Interviewer: The target is a flavodoxin-like domain-containing protein from Eubacteriales: MKIAILYDSATGNTAYLAEALHKTYPDAALCTPDTCSVTDADCVLLGFWTDKGTCSDKLKAVLPELSRKKVFLFGTAGFGASDSYFSQLIDRVKAELPADCQVMGWYMCAGRMDEGVRRRYEQMCENPETREKGEMLLRNFEAAAAHPNADDATALVERCRAALG

The starting design is an 86-residue minibinder: QHSSSSSSSDRAWYRRVVSIIRLFYRDGDSAAGAKARAIISKEDFERILEKLENNPSSLTKEEKKLLDRVLFLLNLEVQELLEELD

Co-folded model of the target and the binder:
């Protein structure tokens, strides 16, 4: 089975996970939408960062290439910690895939967010009407800053190996 | 047969989730608050709060899924709000 890794990463979170998979599958092509095609692969390890509840527009543009392929999804989100929560993001990304893809499995973890996001949460804290919401969002920002990490990479690799056999 | 690693981190996560939902639940002007009230009844939400305060391990898988669903909708609302704050 010929494996390729295809990912998009805004701030390096998803790239960190993609590198862990590449160390596990060193013969796999390591691609972004801008660098190489995955046409020759039988199975694509598809990596996304969460953009407005789904994958990025950059990644969406190349998803038609995955027609008839096996896909393992991996991703990061600034918000979330449970598989139940993350599965909803996964469902939205699945809806962007060609209908004839076979999704083999998935893994998601939290990912550190950009400082611009912190600044926006701080603006919410300055407004009495949004202050409590802003404070809760800042606590989440700080919790997500610890991810992705080596434990996340280990869990990703274990889940990917289990899915692919 | 459930992983034991999920019990303590689940508890911390679901206490946090409930705190977030409560803030939006009280906000009558929020579209996300209206969606949350449509998904989880006041009675069910108060029962879940009581479980978290008294016996967090009694929270069922279905209750966790319900909370995570509501949180997902609230997070989408927050992401839209952040873009409007530019």
């Amino acid at each position: 089975m010929k494996i390729a890794i295809l990912y998009d990463s805004a701030t390096g979170n998803t790239a960190y996970l993609a590198e862990a998979l590449h160390k596990t599958y060193p013969d796999a092509a390591l691609c972004t939408p801008d660098t190489c095609s995955v046409t020759d692969a039988d199975c694509v390890l598809l990596g996304f960062w969460t953009d407005k509840g789904t994958c990025s527009d950059k990644l969406k543009a190349v998803l038609p290439e995955l027609s008839r392929k096996k896909v393992f999804l991996f991703g990061t989100a600034g918000f979330g910690a449970s598989d139940s929560y993350f599965s909803q993001l996964i469902d939205r990304v699945k809806a962007e895939l060609p209908a004839d893809c076979q999704v083999m499995g998935w893994y998601m973890c939290a990912g550190r967010m950009d400082e611009g996001v912190r600044r926006r949460y701080e603006q919410m804290c300055e407004n009495p009407e949004t202050r409590e919401k802003g404070e809760m969002l800042l606590r989440n920002f700080e919790a997500a800053a610890a991810h992705p990490n080596a434990d996340d990479a280990t869990a990703l690799v274990e889940r990917c190996r289990a899915a692919l056999g | 047969q459930h992983s034991s690693s999920s019990s303590s981190s689940d508890r911390a996560w679901y206490r946090r989730v409930v705190s977030i939902i409560r803030l939006f639940y009280r906000d009558g002007d929020s579209a996300a608050g209206a969606k949350a009230r449509a998904i989880i009844s006041k009675e069910d939400f108060e029962r879940i709060l009581e479980k978290l305060e008294n016996n967090p391990s009694s929270l069922t898988k279905e209750e966790k899924k319900l909370l995570d669903r509501v949180l997902f909708l609230l997070n989408l609302e927050v992401q839209e709000l952040l873009e409007e704050l530019d």

What does the site look like?

Designer: The target offers hydrophobic surface at Phe79, Tyr85, Leu89, Met136 and Leu137, alongside charged residues such as Lys52, Arg120 and Lys133. The binder meets it with helices 1 and 4 and its C-terminal tail. All structures and binding effects here are computed, and none has been checked by experiment.

Interviewer: What do the binder mutations Asp27Tyr, Leu71Phe and Phe72Ser do?

Designer: The design scores below the start. Loop residue Asp27 originally pairs with target Lys133, while Leu71 and Phe72 on helix 4 cover target Tyr85. Losing a charge and a buried ring may hurt, but the mutant cannot be placed reliably.

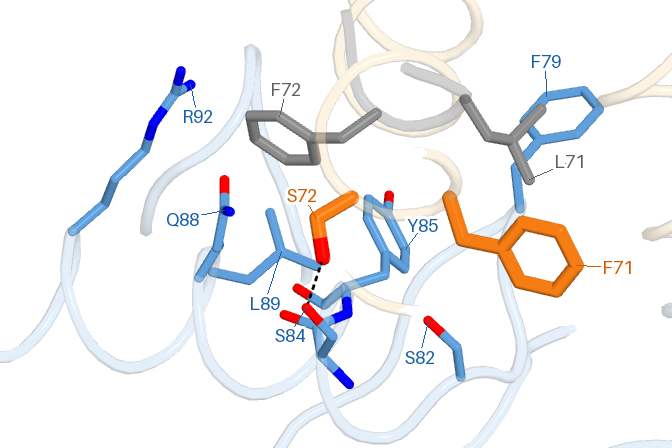
Phe72Ser and Leu71Phe, with old side chains gray, new ones orange, and target residues including Tyr85 and Leu89 blue. Each close-up shows one of several predicted models, with close polar atoms joined by dashes; only those that persist from model to model count as bonds in the text.

Interviewer: And Val78Phe, Gln79Glu and Leu81Ile?

Designer: They are predicted to be neutral, so the start stays. On helix 4, Phe78 keeps valine's contact with target Leu137 and extends to Met124 and Lys133. In the tail, Glu79 only grazes target Lys52 and Gly53, and Ile81 loses a faint contact. The added packing brings no clear gain.

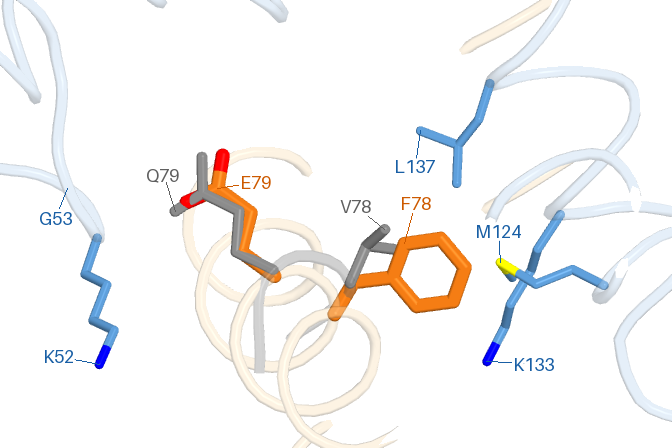
Val78Phe and Gln79Glu with target Lys52, Met124, Lys133 and Leu137.

Interviewer: How about Trp13Phe, Arg16Met and Asp86Asn?

Designer: That design is inferior by the score. Trp13 on helix 1 lies against target Gly80 and Ala81, Arg16 brushes the target, and terminal Asp86 pairs with target Arg120. A smaller ring and an uncharged amide could weaken that fit, though the new contacts are uncertain.

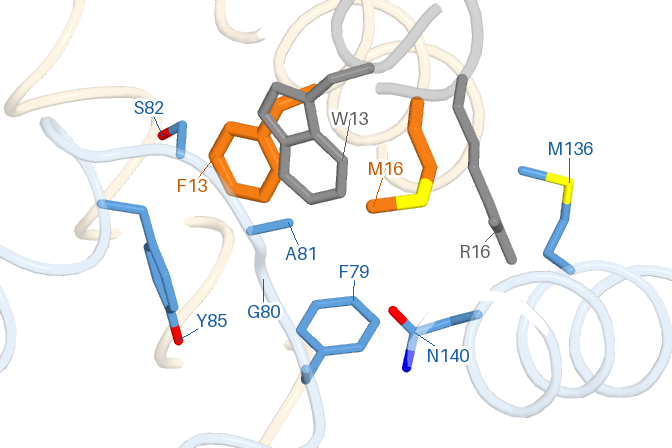
Trp13Phe and Arg16Met with target Gly80, Ala81, Met136 and Asn140.

Interviewer: What about Asp68Ser, Phe72Ile and Asp86Asn?

Designer: The modelled interaction gets weaker. Asp68 on helix 4 hydrogen-bonds to target Ser82 and Ser84, and Phe72 spans target Tyr85, Gln88, Leu89 and Arg92. Shorter side chains may not reach these partners, but there is no dependable structure to confirm it.

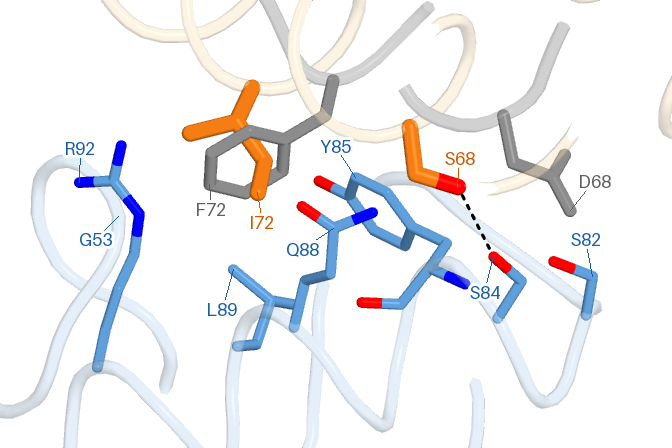
Asp68Ser and Phe72Ile with target Ser82, Ser84, Tyr85 and Leu89.

Interviewer: And Arg26Ser, Arg69Ile and Gln79His?

Designer: These are predicted to be deleterious. Arg69 and Gln79 have little contact to lose, whereas Arg26 on helix 1 forms a salt bridge with target Glu132 that serine cannot make. That is only a possible cause, since the new arrangement is unresolved.

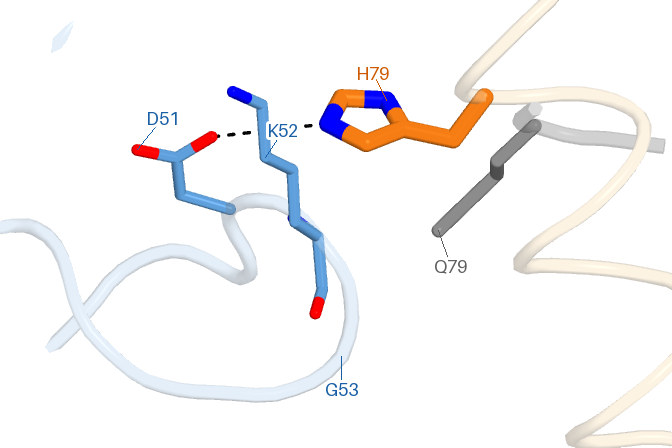
Gln79His with target Asp51, Lys52 and Gly53.

Interviewer: What happens with Lys65Ser, Arg69Asn and Phe72Val?

Designer: This design also scores below the start. On helix 4, Lys65 and Arg69 merely skim target Ser84 and Gln88. The well-packed Phe72 ring therefore seems the likelier loss, although valine's placement is unclear.

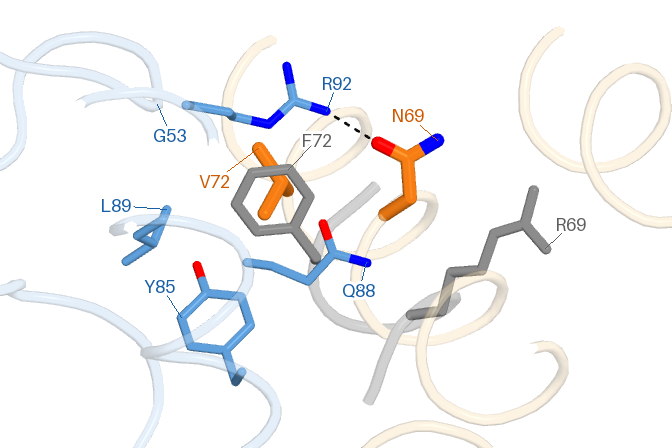
Phe72Val and Arg69Asn with target Tyr85, Gln88, Leu89 and Arg92.

Interviewer: And Lys65Gln, Asp68Phe and Asp86Tyr?

Designer: By the score, the result is inferior. Aromatic rings replace the carboxylates that engage target Ser82, Ser84 and Arg120. They may suit those polar partners poorly, but no trustworthy binding position emerges.

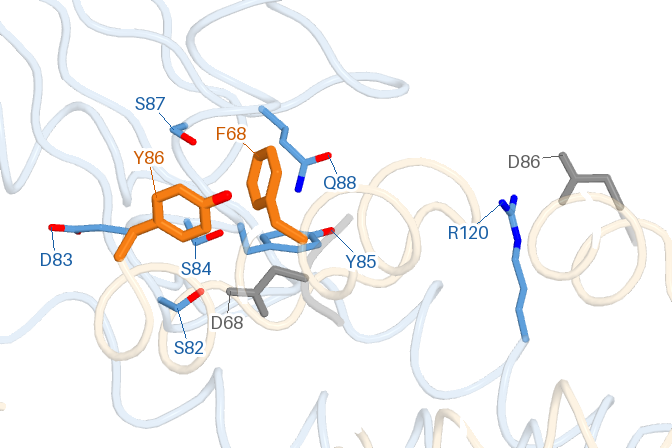
Asp68Phe and Asp86Tyr, overlaid on the earlier design's pose, with target Ser82, Ser84 and Arg120.

Interviewer: How do Leu71Val and Phe72Leu fare?

Designer: They score level with the start and are not kept. Val71 retains target Tyr85 and adds Phe79, while Leu72 holds target Tyr85 and Leu89 but gives up Gln88 and Arg92. Leucine may preserve enough hydrophobic packing, and it generally suits a helix better than valine or isoleucine.

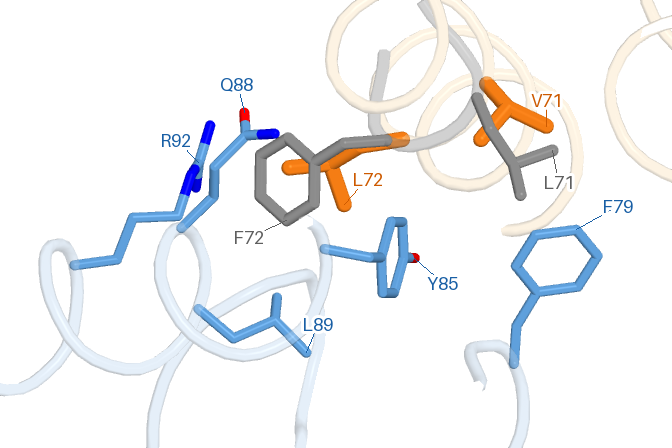
Phe72Leu and Leu71Val with target Phe79, Tyr85 and Leu89.

Interviewer: What about Asp68Gly, Asn75Asp and Gln79Glu?

Designer: The prediction is neutral, so the start remains the best design so far. Gly68 loses aspartate's hydrogen bonds, Asp75 on helix 4 loses the bond to target Tyr85, and Glu79 just brushes target Lys52. New packing of binder Leu74 on target Phe79 may help compensate.

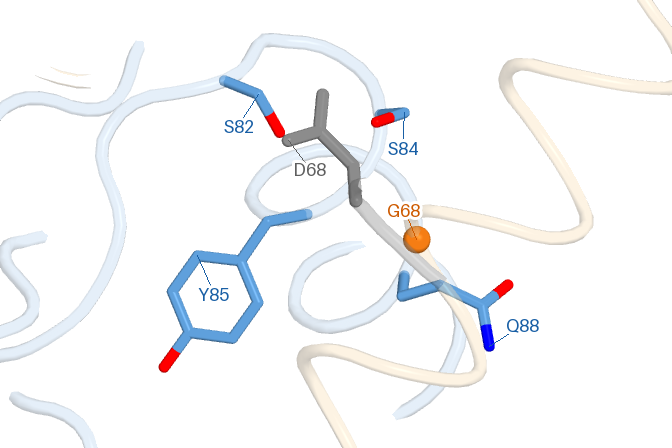
Asp68Gly with target Ser82, Ser84, Tyr85 and Gln88.

Interviewer: And Ile20Leu, Phe24Leu and Gln79Glu?

Designer: This design scores far above the start, and all three mutations carry forward. On helix 1, Leu20 keeps target Met136 and picks up Lys133, which position 24 releases. Glu79, unlike the glutamine, hydrogen-bonds to the backbone of target Lys52. Binder Trp13 and Arg16 also gain packing on target Phe79 and Ala143, respectively. Helix 1 may sit better, but no mutation earns the credit alone.

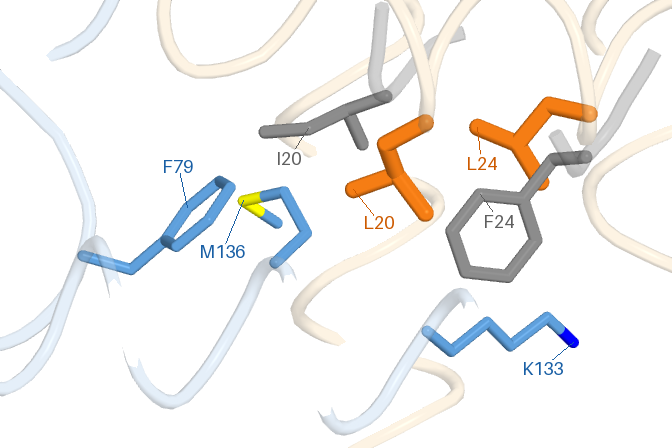
Ile20Leu and Phe24Leu with target Phe79, Lys133 and Met136.

Interviewer: From there, what do Ser3Tyr, Asp68Leu and Phe72Val do?

Designer: The modelled interaction gets much weaker. Ser3, near the N-terminus, has no stable partner, but Asp68 and Phe72 grip the target around Tyr85. Removing both carboxylate and ring may loosen that patch, though the mutant's contacts cannot be assigned.

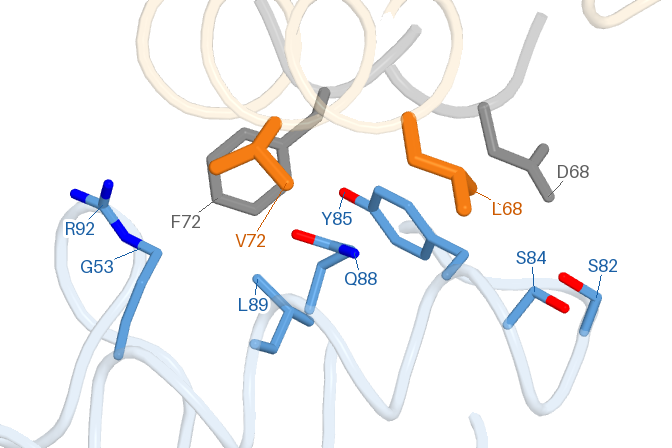
Asp68Leu and Phe72Val with target Ser82, Ser84, Tyr85 and Leu89.

Interviewer: How about Val17Thr and Asn75Tyr?

Designer: The pair is predicted to be beneficial and is kept. Position 17 on helix 1 trades target Met136 for Phe79. Tyr75 retains asparagine's contact with target Phe79, reaches Leu137 and hydrogen-bonds to Tyr121. A hydroxyl-bearing ring plausibly suits this largely hydrophobic patch, though Thr17 may contribute too.

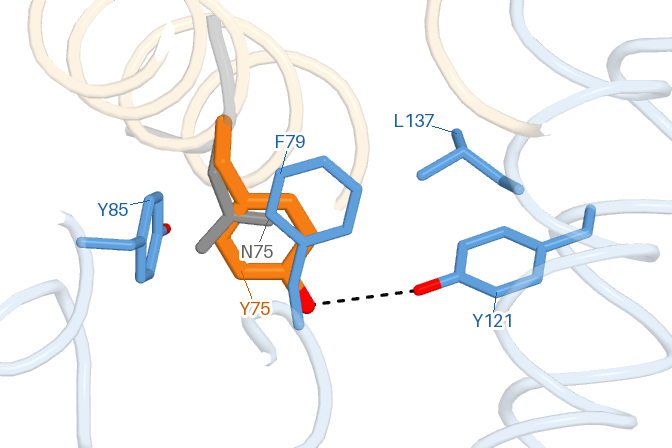
Asn75Tyr with target Phe79, Tyr121 and Leu137.

Interviewer: And Arg16Leu, Glu79Gln and Asp86Gly?

Designer: They score far below the best design so far. Arg16 engages target Arg139, Asn140 and Ala143, whereas leucine meets only Met136. Gln79 loses a light contact, and Gly86 loses the salt bridge to target Arg120. Binder Trp13 and Thr17 also leave target Phe79, suggesting a wider disturbance of helix 1.

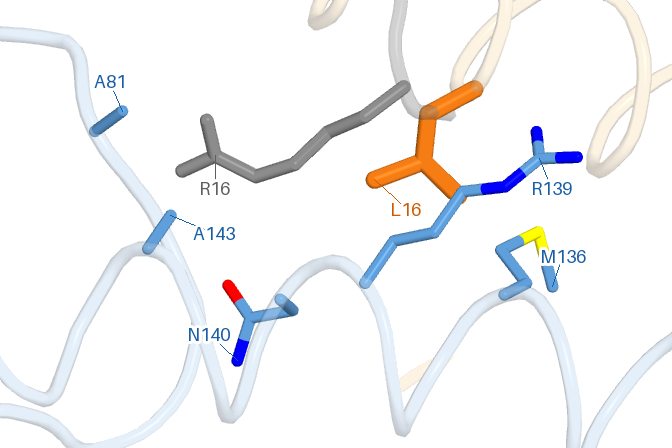
Arg16Leu with target Met136, Arg139, Asn140 and Ala143.

Interviewer: What of Tyr14Arg, Glu79Arg and Leu85Phe?

Designer: They are predicted to be strongly deleterious. Tyr14 on helix 1 and both tail residues only graze the target, and the mutant's placement is unreliable, so contacts do not explain it. Arg79 might be repelled by target Lys52.

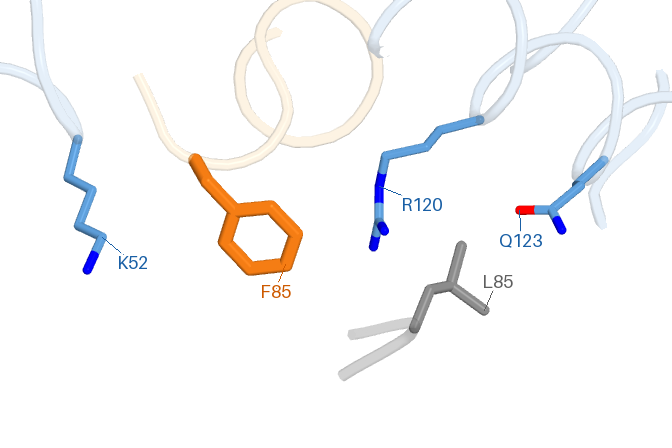
Leu85Phe, overlaid on the earlier design's pose, with target Lys52, Arg120 and Gln123.

Interviewer: And Leu20Ala, Leu71Ile and Leu74Tyr?

Designer: The modelled interaction is essentially unchanged, and none is kept. Ala20 holds target Met136 but loses Lys133, while Tyr74 on helix 4 newly reaches both. Ile71 keeps leucine's partners, and binder Tyr75 loses its bond to target Tyr121. Gains and losses may cancel.

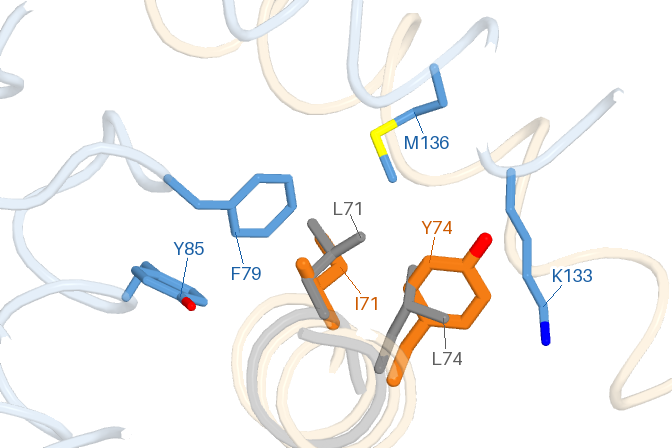
Leu71Ile and Leu74Tyr with target Phe79, Tyr85, Lys133 and Met136.

Interviewer: What happens with Asp10Gly, Val78Phe and Glu79Gly?

Designer: The design is superior by the score, and all three carry forward. Phe78 adds target Lys133 to its Leu137 contact, while Gly10 on helix 1 and Gly79 shed faint contacts. The binder shifts: its Tyr75 leaves target Tyr121 and Leu137 for Gly53, and its Leu81 backbone bonds to target Tyr121. Val78Phe also appears in an earlier neutral design, so context may matter, perhaps including glycine's flexibility.

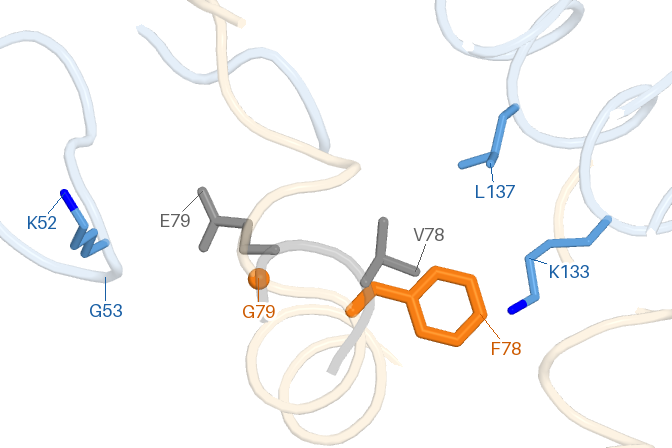
Val78Phe and Glu79Gly with target Lys52, Gly53, Lys133 and Leu137.

Interviewer: How about Gly10Glu, Arg69Lys and Leu85Met?

Designer: They score about the same and are not adopted. Glu10 gains contact with target Ser82, Lys69 skims target Gln88 as arginine does, and Met85 trades target Ala10 for Trp49. These contacts seem to offer little net advantage.

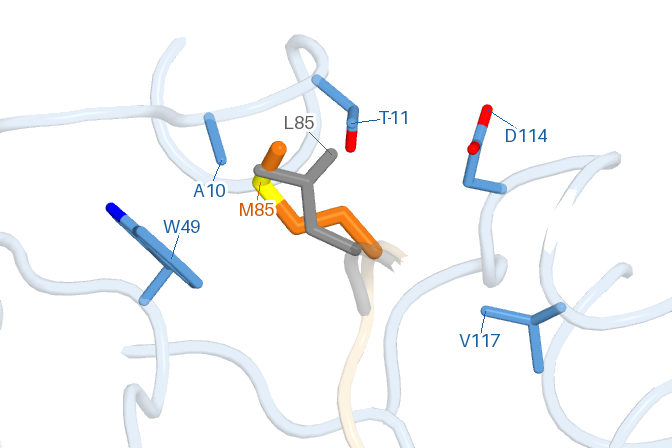
Leu85Met with target Ala10 and Trp49.

Interviewer: And Arg16Met, Tyr25Trp and Asp68Gly?

Designer: That design is far inferior by the score. Tyr25 on helix 1 has no lasting contact, but Arg16 rests against target Arg139 and Ala143, and Asp68 bonds to target Ser82 and Ser84. The new geometry is uncertain. Since an earlier design tolerates Asp68Gly, the cause may be the accompanying mutations or the changed background.

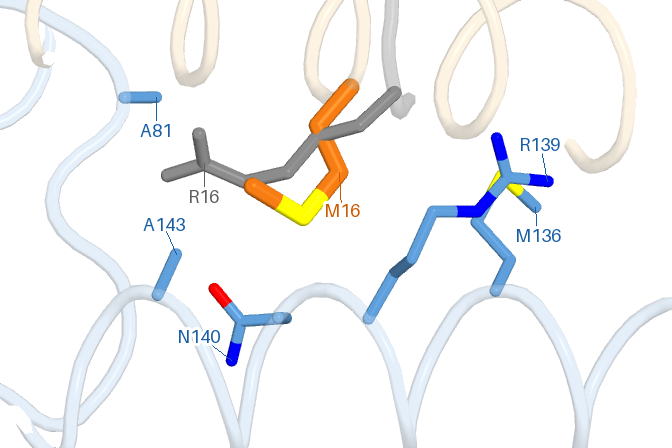
Arg16Met with target Arg139, Asn140 and Ala143.

Interviewer: Which design is best overall?

Designer: The one carrying Asp10Gly, Val17Thr, Ile20Leu, Phe24Leu, Asn75Tyr, Val78Phe and Gln79Gly. It scores far above the start, with a confidently predicted interface: QHSSSSSSSGRAWYRRTVSLIRLLYRDGDSAAGAKARAIISKEDFERILEKLENNPSSLTKEEKKLLDRVLFLLYLEFGELLEELD

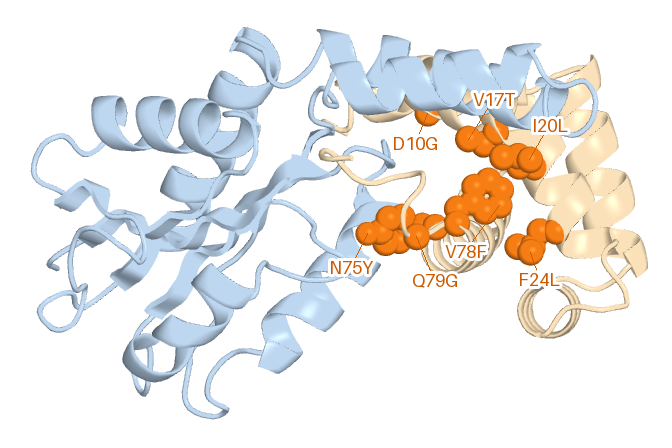
The whole complex, with the target pale blue, the binder pale orange and side chains that differ from the start as orange spheres.

Interviewer: What does this target want from a binder?

Designer: The predictions favor hydrophobic cover over target Phe79 and Tyr85, supplied by binder Trp13, an aliphatic residue at 71, phenylalanine or leucine at 72, and Tyr75, with Thr17 and Leu74 alongside. Binder Leu20 and Phe78 cover the patch at target Lys133, Met136 and Leu137.

Around that core, they favor binder Arg16 against target Arg139 and Ala143, and binder Asp68 bonding to target Ser82 and Ser84. They also favor an acidic tail following Gly79, with binder Glu83 bonding to the target's Lys52 backbone and binder Glu84 to target Asn13 and Thr76.

They disfavor designs that replace binder Arg16 or Asp86, or that put serine, valine or isoleucine at 72, bulky hydrophobic residues at 68, or arginine or histidine at 79. Every design combines mutations, so each single-position preference remains an inference.